Designing a minibinder for a Synechococcales RES domain-containing protein

Our target is a RES domain-containing protein from Synechococcales: MTLLHLGFRVCDRRHPFLWSSPGQRAGRWNRVGDQPVHYLASTPIVAWAEWIRHQEIHTPEDLAGVAAALWAVLIPVDWDQWELRAVSLPLEQVLSTSPEAQIDRLNLVDHLKQQGAQGLLAPTAALTESDSASPCVRVAHGQECQELLPLAAHVVLLWCAAEDLPGWCCVPEGRPGPELLPLVRREGMLLG

Our starting binder: MKKTITTTQSPTSSIVNAGLSEETIEIYLEVGKLIVEQLSEIGMYDREELEESYNNLKKELEK

Modelled complex:
């Protein structure tokens, strides 16, 4: 039995690709020039929090003007065949914006890739409560999906081609409720 | 070999690149129903809009 994993991504509907544009920018877990990497959120709330933090949306007034797309992305690979590794770094090292922490994170990524990992699971940097009661979806193939289990809030990184990641724009023009704003972590100036 | 669907990416498309077998398409449509239910229960999204989005997904995958 193969478990399907759902990832979520918020983006501008007019440019809604999971595939990075030429010259993917450096991120918390990638360098400029690395192989393509896709950042997915474990839940819609994490996806919105990541996007809001990146866009520096701070007020309900600014949030009210948002009309962004929420994509549900199927991870169609068997987790047993895809070696996704949970990050073991201290949370402070995951969240820090210092150049030293970035080096530590990138060294871990290099190590995981050398071991054959195809991705990683990391705590989200976008929420002040990493274990908030966000709904999560895991479904069992070939069974009724009556048991949707919550997952801890996290991000999923995948080092794969975009054509391996089918996506569905389930909300073409949306925004989260303003109650999300106080939960968004405003640290991480290097992500800016 | 199952039917494989490849969609052209566009600014207005509700689907992106998917070389999906018929078996995987059936699973995706089942998962889509669960996404509609779960997002509706959050209360941030209108149920009827989500169902329309699901119907568009179904149309795209069944072409």

Every structure and binding outcome here is a prediction; nothing has been measured.

1. We begin with Tyr28Lys and Val31Thr in the binder's first helix. Tyr28 hydrogen-bonds to the backbone of target Ala72 and Trp168 and lies against Leu74, Pro166 and Trp168, while Val31 touches target Leu6. When the pair is modeled, the complex is destabilized, so the starting design remains the current lead. No reliable pose emerges, probably because this greasy surface suits polar replacements poorly.

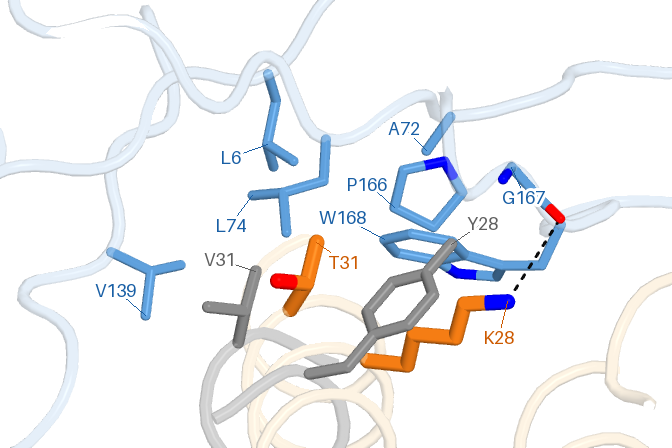
Tyr28Lys and Val31Thr near target Leu6, Leu74, Pro166 and Trp168, with old side chains gray, new ones orange and target residues blue. Each close-up shows one of several predicted models, with close polar atoms joined by dashes; a bond that most other predictions lack is treated as absent in the text.

2. Next come Ser13Tyr and Ser53Ile. Ser13, in a loop, has no lasting contact; Ser53, in the second helix, hydrogen-bonds to target Trp168 and the backbone of Cys169 and Cys170. This variant seems to bind less strongly than the current lead in the prediction, and we drop it. Its placement is uncertain. Isoleucine lacks serine's hydroxyl and may crowd the target strand, though the tyrosine could also be responsible.

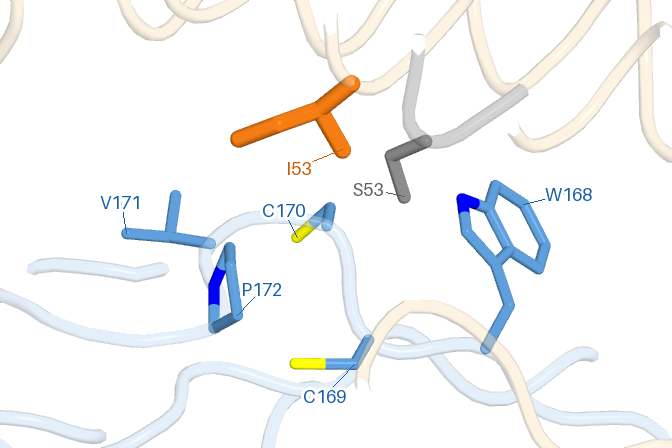
Ser53Ile beside target Trp168, Cys169 and Cys170.

3. Now take Ser14Asp and Gln38Ile. Loop residue Ser14 pairs its backbone with target Cys169, and helical Gln38 touches target Pro135. Upon substitution, the modeled complex forms about as readily, and the lead stands. In a shifted pose, Asp14 forms a salt bridge with target Arg13 and Ile38 meets target Val137. Binder positions 14 and 53 lose hydrogen bonds to Cys169, so gains and losses may cancel.

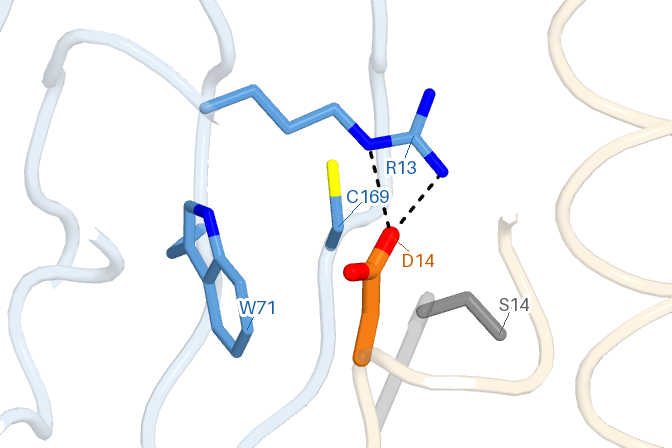
Ser14Asp with target Arg13, Trp71 and Cys169.

4. Leu20Val shortens a loop side chain resting on target Pro166. The bottom line is that predicted binding is essentially unaffected, and we keep leucine. The binder shifts and valine only grazes Pro166, suggesting that this contact contributes little.

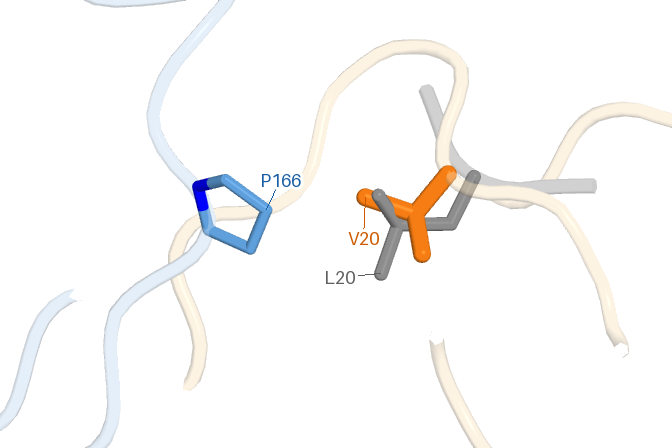
Leu20Val beside target Pro166.

5. We turn to Ser13Val and Leu57Phe. Ser13 has no regular partner, and Leu57, in the second helix, leans on target Trp168. When these are modeled, the complex is stabilized, and this becomes the current lead. Phe57 stays on Trp168, while Val13 brushes target Trp71, Gly167 and Trp168. The pose moves: binder Thr12 and Ser14 gain backbone bonds to target Cys169 and Gly167, although Leu39 and Ser53 each lose a contact. Aromatic packing and valine's preference for extended backbones could both help.

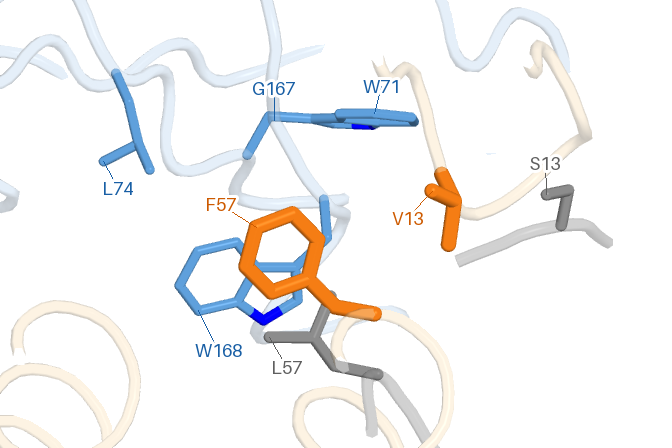
Leu57Phe and Ser13Val among target Trp71, Leu74, Gly167 and Trp168.

6. Leu50Lys and Ser53Thr both alter the second helix. Leu50 skims target Cys170 and Val171; Ser53 touches Cys170 and hydrogen-bonds to the Cys169 backbone. It seems from the model that this variant binds far less strongly, so we discard it. No dependable pose is found. Threonine, like isoleucine earlier, branches close to the backbone and may not fit, but the lysine's charge is another suspect.

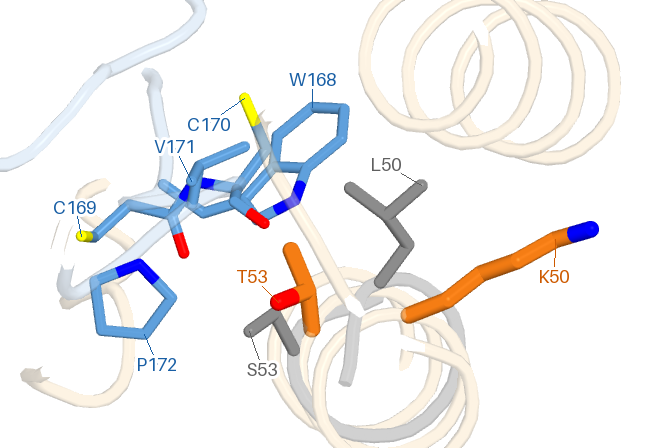
Ser53Thr and Leu50Lys, overlaid on the earlier pose, near target Cys169, Cys170 and Val171.

7. Consider Ile35Val and Gln38Glu in the first helix, where Ile35 contacts target Trp168 and Gln38 now contacts target Leu148. Upon these substitutions, the complex is predicted to form about as readily, leaving the lead unchanged. Val35 touches target Leu6 and Trp168, Glu38 has no stable partner, and binder Phe57 picks up target Leu74 and Gly167. Apparently a smaller hydrophobic residue suffices at 35, and position 38 matters little.

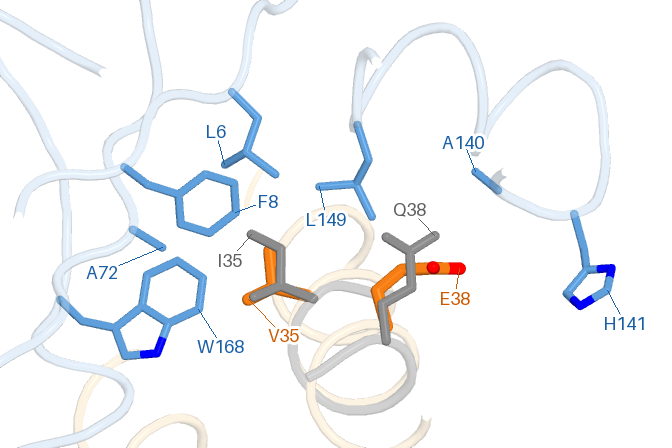
Ile35Val and Gln38Glu with target Leu6, Phe8, His141 and Trp168.

8. Here we have Leu20Tyr and Phe57Ala. Leu20 no longer holds a steady contact, while Phe57 rests on target Trp168. The bottom line is much poorer predicted binding, and neither substitution is kept. The model cannot place the binder with confidence. Removing the ring from Trp168 is a plausible cause, although tyrosine's bulk may contribute.

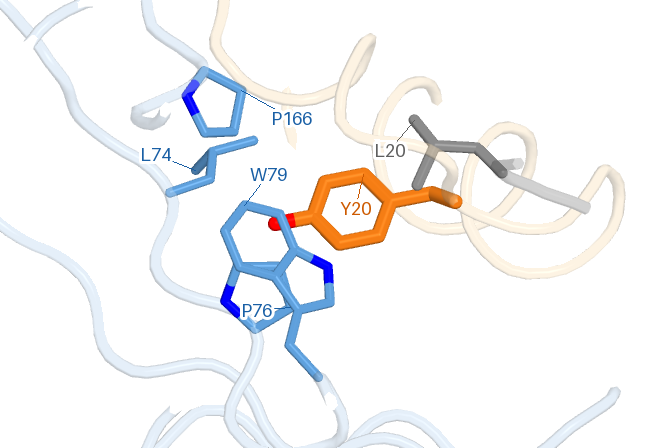
Leu20Tyr, overlaid on the earlier pose, near target Leu74, Pro76, Trp79 and Pro166.

9. Gln9His and Ile15Val lie in the binder's early loop. Gln9 grazes target Phe17, Ala162 and Glu163, and Ile15 has no consistent partner. When both are modeled, the complex is stabilized, giving us a new lead. His9 settles against Glu163, Val15 remains free, and binder Phe57 gains target Leu74 and Gly167. Histidine may suit its acidic neighbor, but we cannot separate the two substitutions.

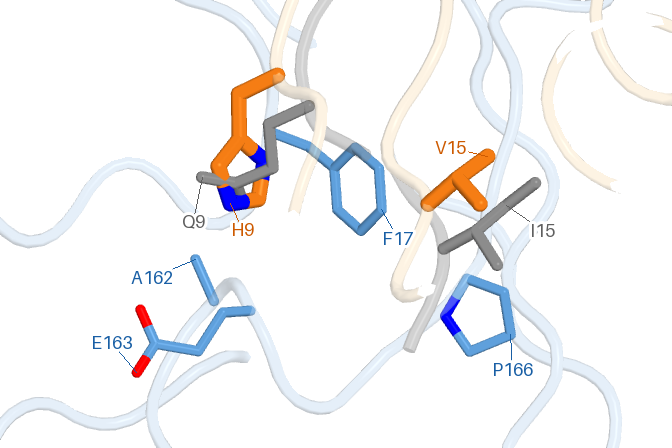
Gln9His and Ile15Val near target Phe17, Ala162, Glu163 and Pro166.

10. Back in the first helix, we try Tyr28Phe and Gly32Gln. Tyr28 sits against target Leu4, Leu74 and Pro166, and Gly32 lightly meets target Trp168. This variant appears to bind far less strongly in the prediction, and the lead stays. There is no trustworthy pose. Since phenylalanine preserves the ring, glutamine may be colliding with Trp168, though the missing hydroxyl could matter too.

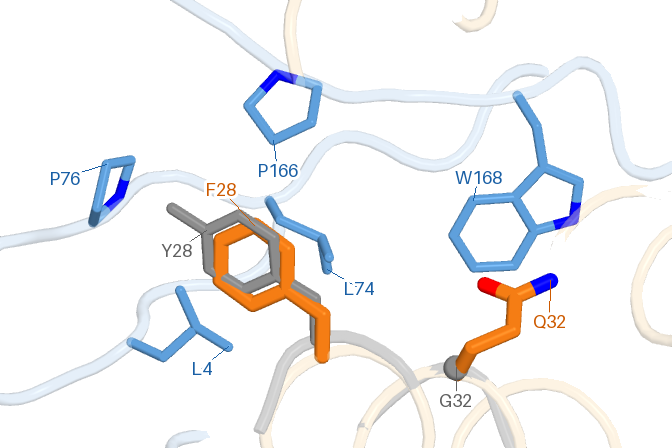
Tyr28Phe and Gly32Gln, overlaid on the earlier pose, near target Leu4, Leu74, Pro166 and Trp168.

11. Next are Pro11Ile and Leu39Phe. Loop residue Pro11 brushes target Pro16, Trp71 and Cys169; Leu39, in the first helix, nestles against target Pro44 and Cys170. Upon substitution, the modeled complex forms far less readily, so both are dropped. No convincing arrangement appears. Phenylalanine may overfill its site, or losing proline may loosen the loop.

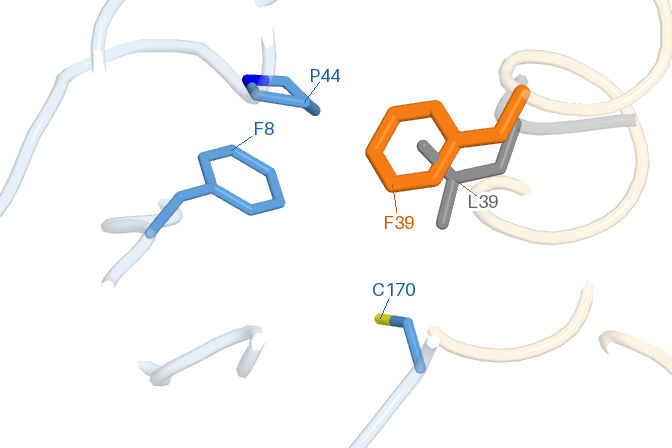
Leu39Phe with target Phe8, Pro44 and Cys170.

12. Asn17Pro replaces a loop residue with no persistent target contact. The bottom line is improved predicted binding, and we carry proline forward. Pro17 lies against target Asp164 and Pro166, and the loop slides: binder Val13 takes over from Thr12 in pairing with target Cys169, Ser14 trades hydrogen bonds for contact with target Trp168, and Val15 reaches target Glu163. Proline's rigid ring probably favors this alignment.

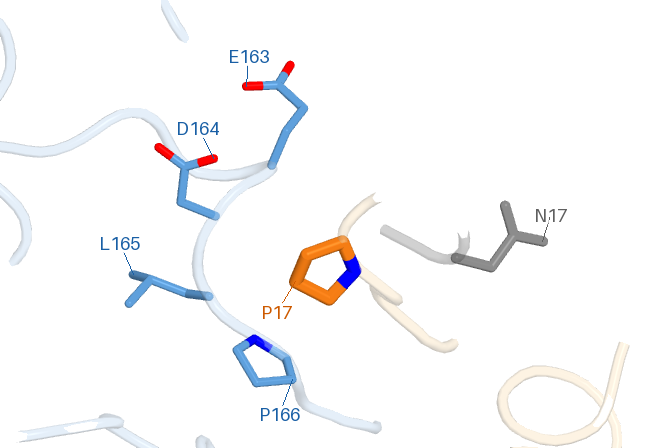
Asn17Pro, with the old binder overlaid on the new pose, beside target Glu163, Asp164, Leu165 and Pro166.

13. Now for Ile27Leu and Met44Trp. Helical Ile27 only skims target Leu4 and Val139, and Met44, between the helices, currently has no firm contact. When the pair is modeled, the complex is stabilized, and this becomes the current lead. Leu27 fits against target Leu4 and His141. Trp44 covers target Ile45, Trp48, Pro176 and Gly177 and hydrogen-bonds to Glu179. An indole suits a nonpolar patch with an acidic edge, though leucine may share the credit.

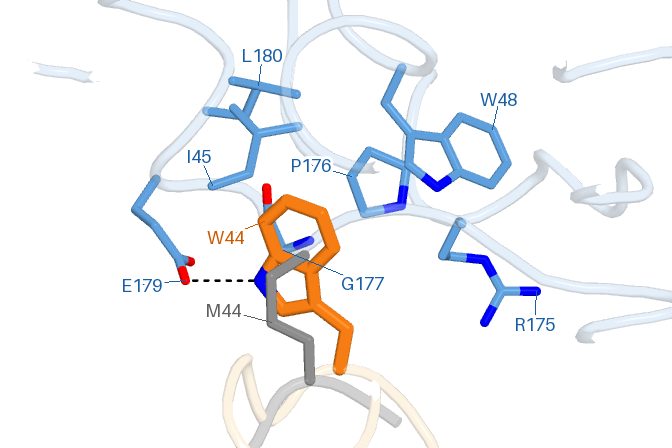
Met44Trp among target Ile45, Trp48, Pro176, Gly177 and Glu179.

14. Ile5Asn changes a residue near the binder's N terminus that has no sustained target contact. The variant seems, by prediction, to bind about as strongly as the current lead, which we retain. Asparagine finds no partner either, presumably because this position lies outside the interface.

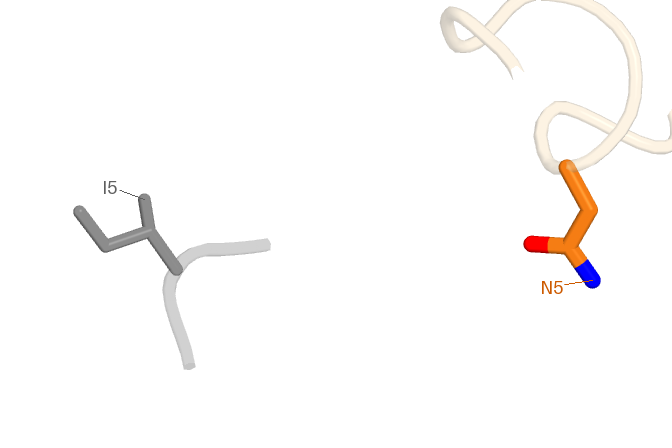
Ile5Asn, with the old binder overlaid on the new pose and no target residue close enough to draw.

15. Take Leu34Tyr and Tyr45Trp. Leu34, in the first helix, grazes target Leu148; loop residue Tyr45 hydrogen-bonds to target Trp48 and touches Leu70 and Val171. Upon substitution, the complex is predicted to form about as readily, and the lead holds. Tyr34 reaches target Leu6, while Trp45 contacts Tyr45's former partners and hydrogen-bonds to the backbone of target Arg175. Binder Trp44 exchanges packing on Trp48 for Glu179, so contacts may simply be redistributed.

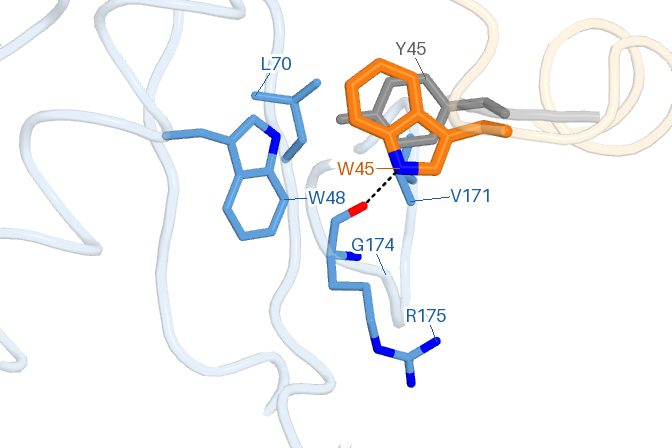
Tyr45Trp with target Trp48, Leu70, Val171 and Arg175.

The best design is variant 13, combining Gln9His, Ser13Val, Ile15Val, Asn17Pro, Ile27Leu, Met44Trp and Leu57Phe. It is predicted to bind far better than the start, with a confidently modeled interface: MKKTITTTHSPTVSVVPAGLSEETIELYLEVGKLIVEQLSEIGWYDREELEESYNNFKKELEK

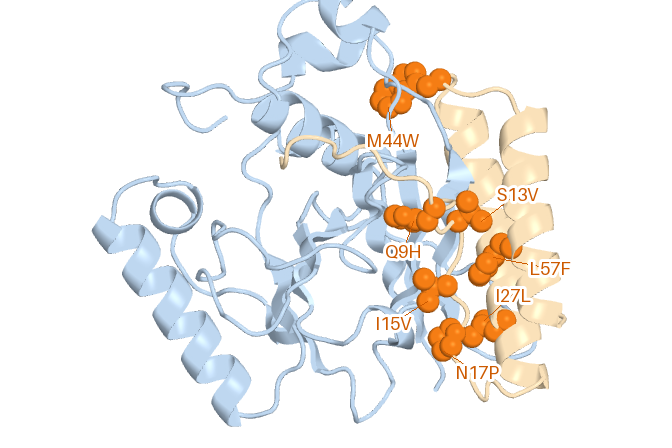
The final complex, with the target pale blue, the binder pale orange and side chains that differ from the start as orange spheres.

So what does this target want? The predictions favor a binder that pairs with its strand from Gly167 to Cys169, using the backbones of Val13 and Val15, followed by a rigid Pro17. They favor surrounding target Trp168 with an aliphatic residue at binder position 35 and aromatic rings at 54 and 57. Binder Leu27, Tyr28 and Val31 cover the hydrophobic surface around target Leu4, and Leu39 fits against target Pro44 and Cys170. Near target Trp48, the models favor tryptophan at binder position 44 and tyrosine or tryptophan at 45.

Binder positions 5 and 38 look tolerant. The predictions argue against polar replacements at 28 and 31, charge at 50, branching at Ser53, added bulk at Gly32 or Leu39, and removing the ring at 57, although each of those warnings comes from paired substitutions.